User: The target is a RES domain-containing protein from Bacteroidota.

Target sequence: MKIFKICRTVHANLSASGIENRWNRKGQYVIYAAESRSLATLEMVAHRSGIMPKTSYQIIVIDIAEEEIKHVLISDLPGKWNKLAAYPALQKIGSDWYEDKETLVLRVPSAIIPQEYNYIINTEHPLFSLKVKVLYQEDFHWDERIL

Starting binder: QEELINRLRRLLGDDDEDDKFLLKMFRNHWDDIKEVFGIKNFSDFKKLLKMSDEDLYDYLDEKIDENDDFSDDELEDLFFIAFQLVKRIKKKLR

This is the structural model for those sequences.
């Protein structure tokens, strides 16, 4: 299946982050991607507080194997799970998945659109180099009417 | 480092759990934030507090664009931590 990641043109490659985020702790090397180009756009807009970037971006289109995806359900999450203060609880869920290597990918609800999903890839999983493929990259255009 | 964090904690206050966690992330990634954005002390941080939100964004974004030592995702995550912390403290000071 296809998932989507927005990246700066000058850094346009599929690279992991070890910086803590909603579903990973410091030193856990993951990639975040969205189920659609539109969700990836919304995540970027929210991440940057709606301010128009002045640099060039691309969309990386990634193929993943559906059999390698574990699902996180909203029913498993604490109240107000979309707040920064919920990160420790979410990071515990993500960290346990990352360390046990049960699946290559974790599907999580979007904190922006909870009915839609983001996908987290464990880049230290043995299947990463075999089952995660960059299909192509597309120019990403910021529409002024969105910001 | 502890002097900067203590001053930021006093400005931010302790009444918002989101703010407390954001400051914790800033502390956890201080060495990387210092390397990428050049924020070494409170004097450097004060310069950021005086910027408009758009000028702050442009400053931090330019530092990311110039950096080739970190991955794109790492730079975006560090940007989020720094940008959000400065914005939240700016709102407390208004």
């Amino acid at each position: 299946m296809k998932i989507f990641k927005i990246c700066r043109t000058v850094h346009a490659n599929l690279s992991a982050s070890g910086i803590e985020n909603r579903w990973n702790r410091k030193g856990q090397y993951v990639i975040y991607a969205a189920e659609s180009r539109s969700l990836a756009t919304l995540e970027m807009v929210a991440h940057r507080s709606g301010i128009m970037p002045k640099t060039s971006y691309q969309i990386i289109v990634i193929d993943i194997a559906e059999e390698e995806i574990k699902h996180v359900l909203i029913s498993d999450l604490p109240g107000k799970w979309n707040k920064l203060a919920a990160y420790p609880a979410l990071q515990k869920i993500g960290s346990d998945w990352y360390e046990d290597k049960e699946t290559l990918v974790l599907r999580v609800p979007s904190a922006i659109i909870p009915q839609e999903y983001n996908y987290i890839i464990n880049t230290e999983h043995p299947l990463f180099s075999l089952k995660v493929k960059v299909l192509y990259q597309e120019d990403f255009h910021w529409d002024e009417r969105i910001l | 480092q502890e002097e900067l964090i203590n001053r930021l904690r006093r400005l931010l206050g302790d009444d918002d759990e989101d703010d407390k966690f954001l400051l914790k992330m800033f502390r956890n990634h201080w060495d990387d934030i210092k390397e990428v954005f050049g924020i070494k002390n409170f004097s450097d941080f004060k310069k950021l507090l005086k910027m408009s939100d758009e000028d702050l964004y442009d400053y931090l974004d330019e530092k990311i664009d110039e950096n080739d030592d970190f991955s794109d995702d790492e730079l975006e995550d560090l940007f989020f931590i720094a940008f959000q912390l400065v914005k939240r403290i700016k709102k407390k000071l208004r």

Expert: Every structure and binding outcome here comes from prediction rather than measurement.

User: What does D77N do?

Expert: Predicted binding is weaker. The binder's Asp77, in helix 5, hydrogen-bonds to target Ser17 and Asn21 and touches Ile19. Asparagine keeps these contacts, so they don't explain the drop, though a charged carboxylate may accept those bonds better than an amide.

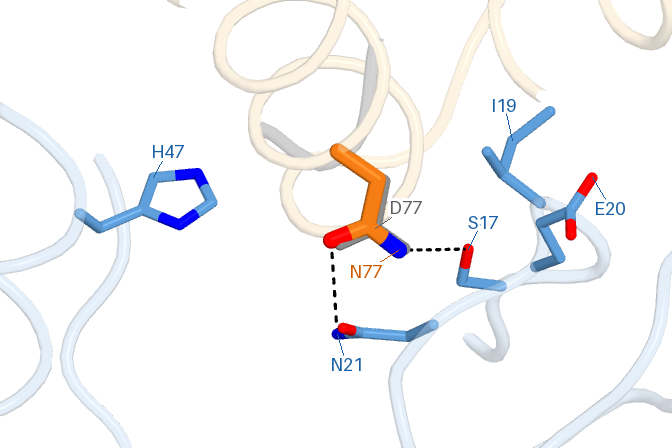
D77N, with the old side chain gray, the new one orange, and target residues including Ser17, Ile19 and Asn21 blue. Here and below, any dashes link polar atoms that lie close in one sampled model; the text follows the consensus of the predictions, so the two can differ.

User: And D32L, in helix 2?

Expert: The predicted effect is neutral. Either side chain only grazes target Ile19, so leucine probably finds little to bury against. Binder Glu74 loses a hydrogen bond at no evident cost.

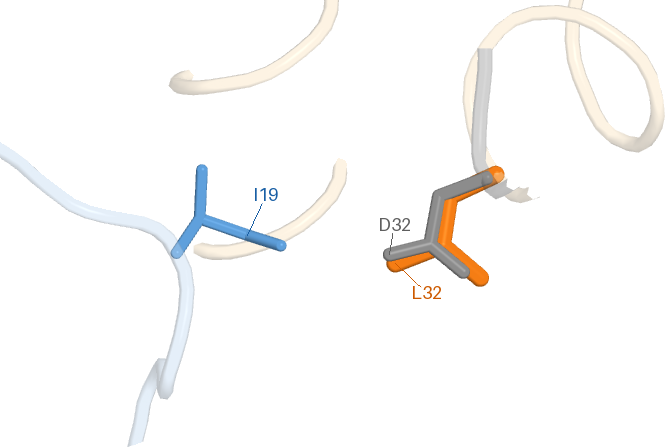
D32L beside target Ile19.

User: How does E74Q fare?

Expert: Its predicted effect is negative. In helix 5, Glu74 lies against target Ser17 and Ile19 and hydrogen-bonds to the Gly18 backbone. Glutamine bonds to the Ser17 backbone instead, suggesting that this loop prefers a carboxylate or the original bonding geometry.

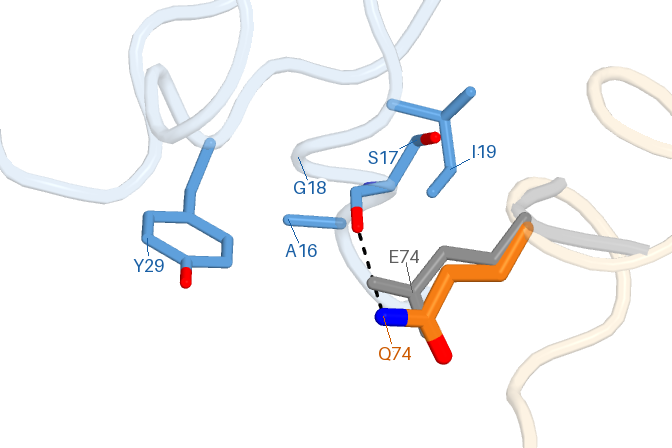
E74Q with target Ser17, Gly18 and Ile19.

User: What about E74Y?

Expert: Predicted binding is much weaker. Tyrosine still touches target Ser17 and Ile19 but loses the Gly18 bond. Some contacts form elsewhere, while binder Ser71 and Leu78 lose theirs with target Ala16 and Ile19, respectively. The bulky ring may unsettle the fit along this loop.

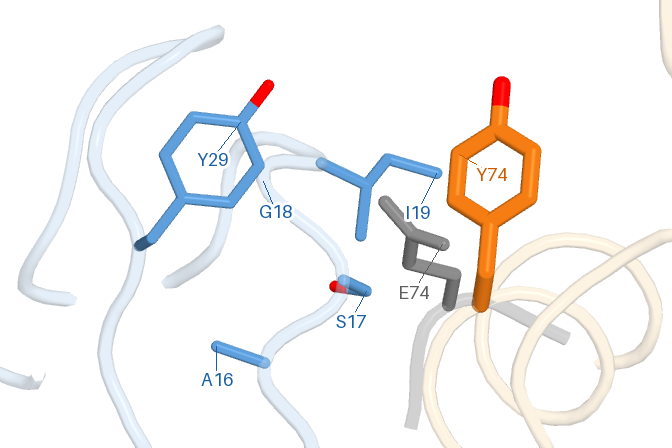
E74Y with target Ala16, Ser17, Gly18 and Ile19.

User: What happens with L22F?

Expert: This mutant is predicted to bind more weakly. Leu22, in helix 2, scarcely reaches target Leu84, whereas phenylalanine rests against it. However, binder Asp18 loses its hydrogen bond to that leucine's backbone, and binder Phe80 loses contact with it too. Despite new polar contacts elsewhere, the ring seems to displace useful neighbours.

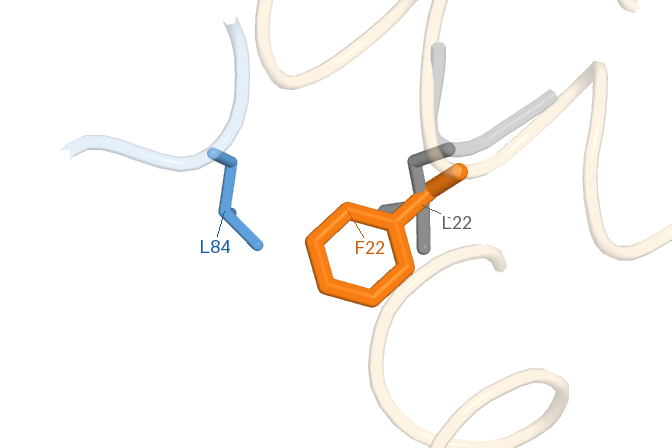
L22F beside target Leu84.

User: And Q84S, in helix 5?

Expert: Predicted binding is about the same. Binder Gln84 hydrogen-bonds to target Ser49, while the shorter serine makes no lasting contact, so that bond appears dispensable.

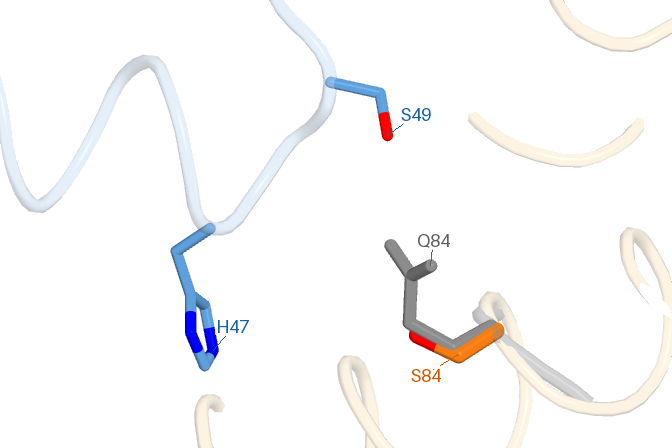
Q84S near target His47 and Ser49.

User: What does D58E do?

Expert: It has essentially no predicted effect. Both acids form a salt bridge from helix 4 to target Lys54, whose flexible side chain can probably accommodate either length.

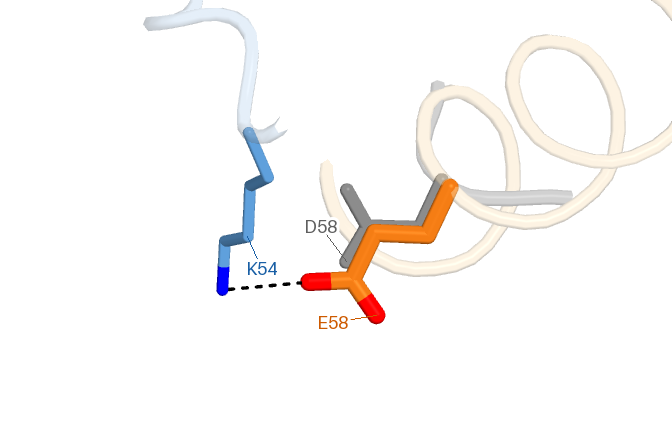
D58E with target Lys54.

User: How about D18V?

Expert: The predicted effect is negative. From helix 2, Asp18 hydrogen-bonds to the backbone of target Leu84 and Ala85. Valine touches both, but its side chain cannot hydrogen-bond, which likely leaves those backbone groups without a partner. Binder Met25 also loses contact with target Tyr87.

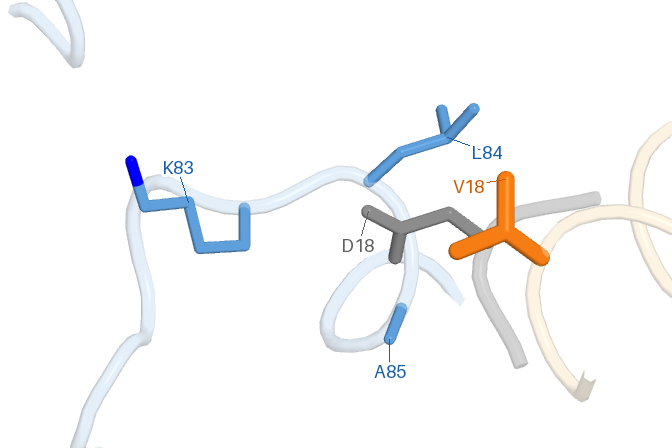
D18V with target Leu84 and Ala85.

User: What comes of D72E?

Expert: Predicted binding holds steady. Asp72, in helix 5, hydrogen-bonds to target His11 and the Arg8 backbone. Glutamate keeps the backbone bond and adds a salt bridge to Arg8, but gives up the His11 bond and contact with target Cys7, apparently an even trade.

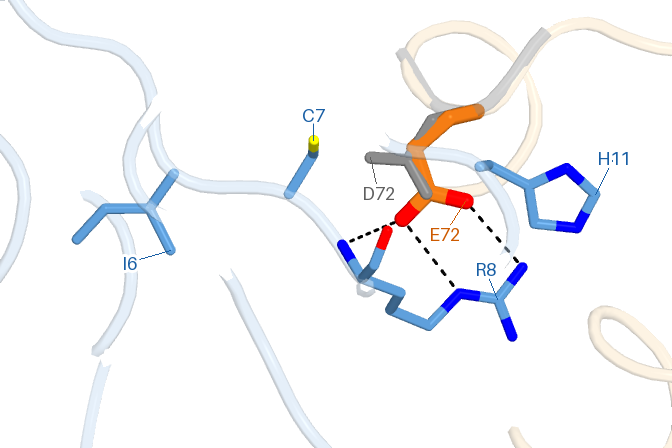
D72E with target Cys7, Arg8 and His11.

User: And D18L?

Expert: The predicted effect is strongly negative. Leucine touches target Leu84 but, like valine, forfeits both backbone bonds. Further along helix 2, Phe21 gains contact with target Leu84 but leaves Pro88, Met25 leaves target Tyr87, and His29 loses its bond to target Glu20. Asp18 may help position the whole helix.

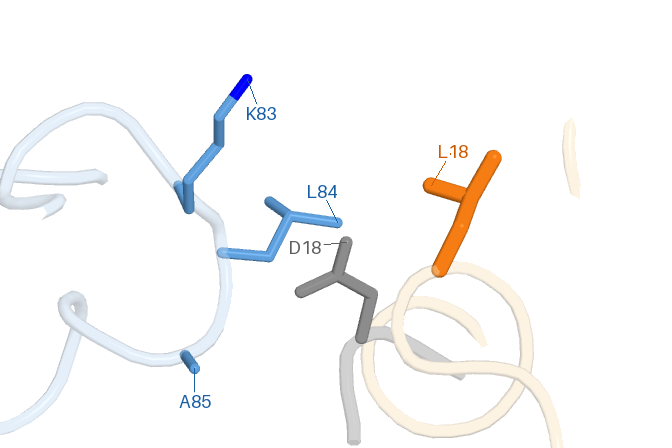
D18L with target Lys83, Leu84 and Ala85.

User: What does D65F do in helix 4?

Expert: Predicted binding stays level. A salt bridge to target Arg8 gives way to ring contacts with target Val10 and Thr55, and the binder's hydrogen bonds to target His11 disappear. The new packing may compensate, and binder Asp61 and Glu76 still pair with that arginine.

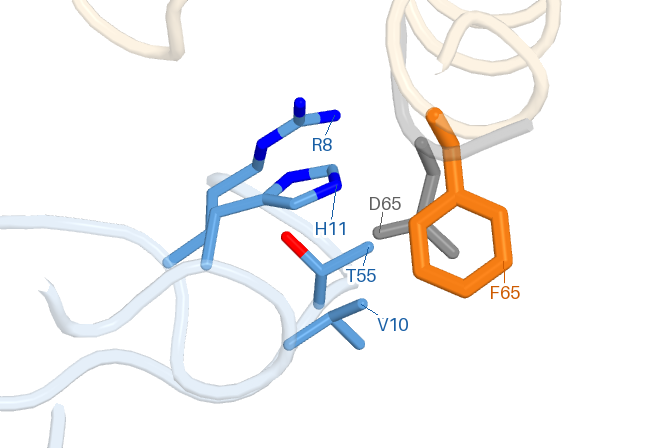
D65F with target Arg8, Val10 and Thr55.

User: How does L78M fare?

Expert: This change is neutral in the predictions. Leucine and methionine both reach from helix 5 to target Ile19, consistent with similarly sized nonpolar side chains doing the same job. The starting design is still the running best.

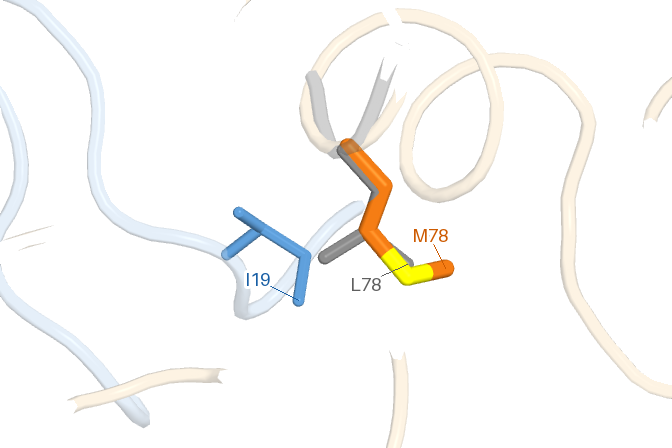
L78M beside target Ile19.

User: What about F21Q?

Expert: Predicted binding is stronger, and this mutant becomes the running best. Binder Phe21, in helix 2, lies against target Tyr87 and Pro88; glutamine keeps both and also reaches Leu84. A flexible, polar side chain may fit this patch better than a rigid ring. Elsewhere, binder Tyr57 gains a bond to the target's Ile51 backbone and binder Phe83 meets target Ser49, so the benefit may be partly indirect.

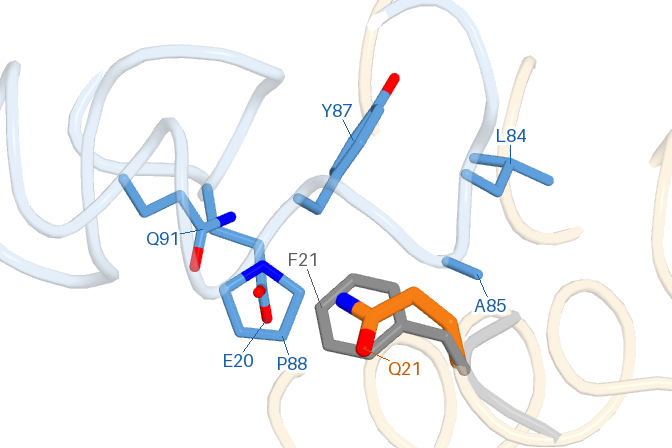
F21Q with target Leu84, Tyr87 and Pro88.

User: With F21Q in place, what does Y57S do?

Expert: The predicted effect is positive, making F21Q/Y57S the running best. The binder's Tyr57, in helix 4, touches target Arg48, Ile51 and Pro53, with hydrogen bonds to Arg48 and the Ile51 backbone. Serine merely touches Ile51, so the local contacts don't explain the gain. Removing the ring may let the binder settle differently, as its Glu76 gains a hydrogen bond to target His47.

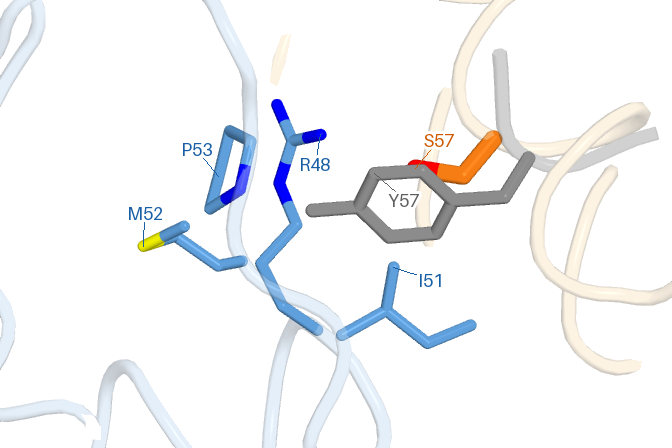
Y57S with target Arg48, Ile51 and Pro53.

User: And L78E on that background?

Expert: Predicted binding becomes far weaker. Binder Leu78 rests against target Ile19, while glutamate finds no stable partner, probably because a charge suits that nonpolar side chain poorly. Hydrogen bonds appear elsewhere, but binder Gln21, Met25 and Asn28 all lose some contact.

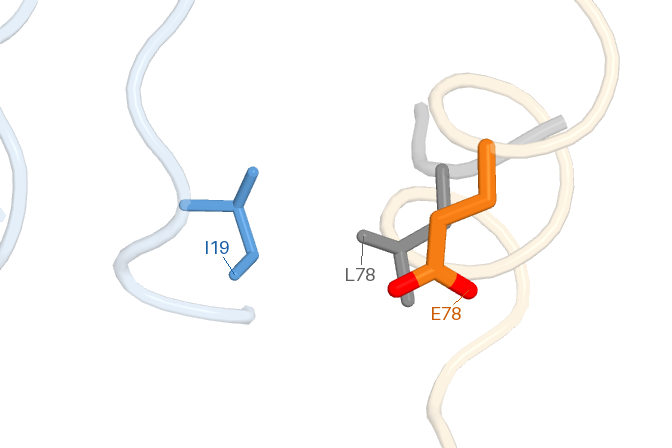
L78E beside target Ile19.

User: What happens with F79Y?

Expert: Little changes in predicted binding, and the running best stands. Either ring in helix 5 lies against target Arg48, and the added hydroxyl gains no bond to the target.

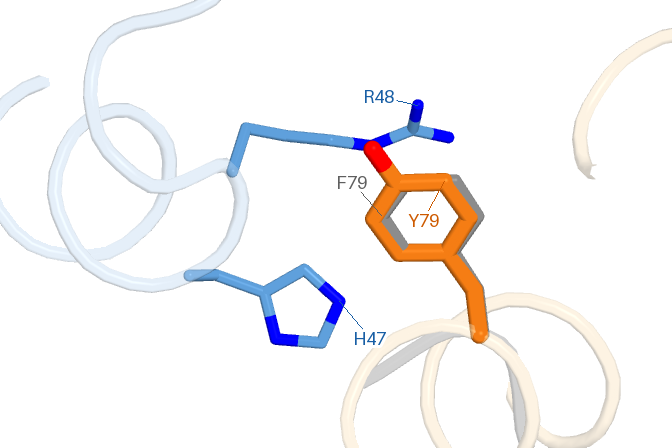
F79Y with target His47 and Arg48.

User: What does D18L do alongside F21Q/Y57S?

Expert: Its predicted effect is negative. Leucine again touches target Leu84 without aspartate's bonds to the Leu84 and Ala85 backbone. Some contacts form elsewhere, but binder Glu76 loses its new bond to target His47. Those backbone bonds seem to matter in both backgrounds.

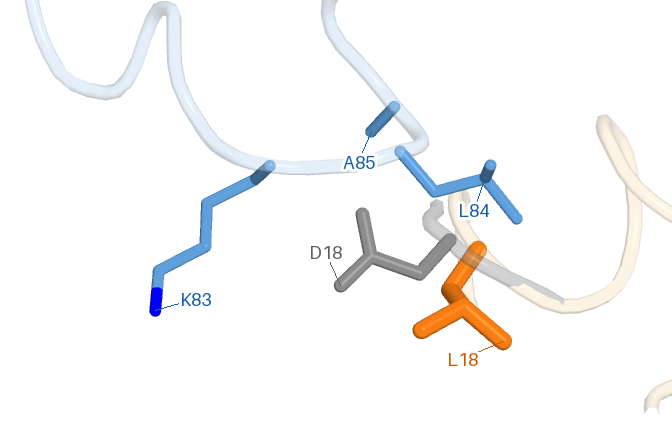
D18L near target Leu84 and Ala85.

User: Which design is best overall?

Expert: F21Q/Y57S, which has stronger predicted binding than the start and a confidently modelled interface.

Final binder: QEELINRLRRLLGDDDEDDKQLLKMFRNHWDDIKEVFGIKNFSDFKKLLKMSDEDLSDYLDEKIDENDDFSDDELEDLFFIAFQLVKRIKKKLR

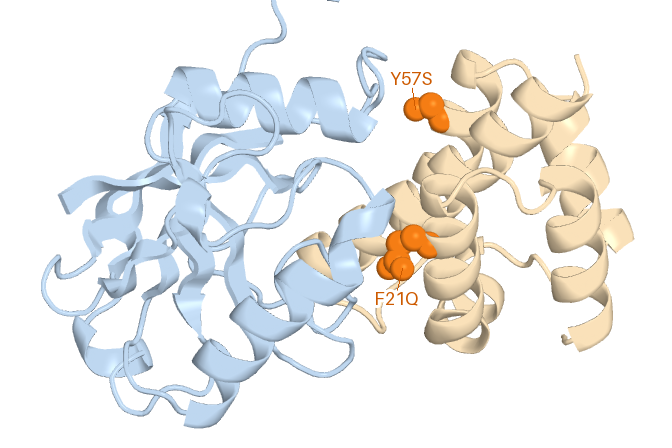
The final complex, with the target pale blue, the binder pale orange and the F21Q/Y57S side chains as orange spheres.

User: What does this target want from a binder?

Expert: The predictions favor carboxylates at three binder positions: Asp18 for the target's Leu84 and Ala85 backbone, Glu74 for its Gly18 backbone, and Asp77 for its Ser17 and Asn21. They also favor nonpolar leucine or methionine at binder position 78, against target Ile19, and glutamine at 21 and serine at 57 over the original rings. Binder Asp61 and Glu76 pair with target Arg8 and Arg48, though no mutant tests them.

Binder positions 32, 58, 65, 72, 79 and 84 tolerate the substitutions tried. The predictions argue against nonpolar side chains at 18, phenylalanine at 22, amides at 74 or 77, tyrosine at 74 and an acid at 78.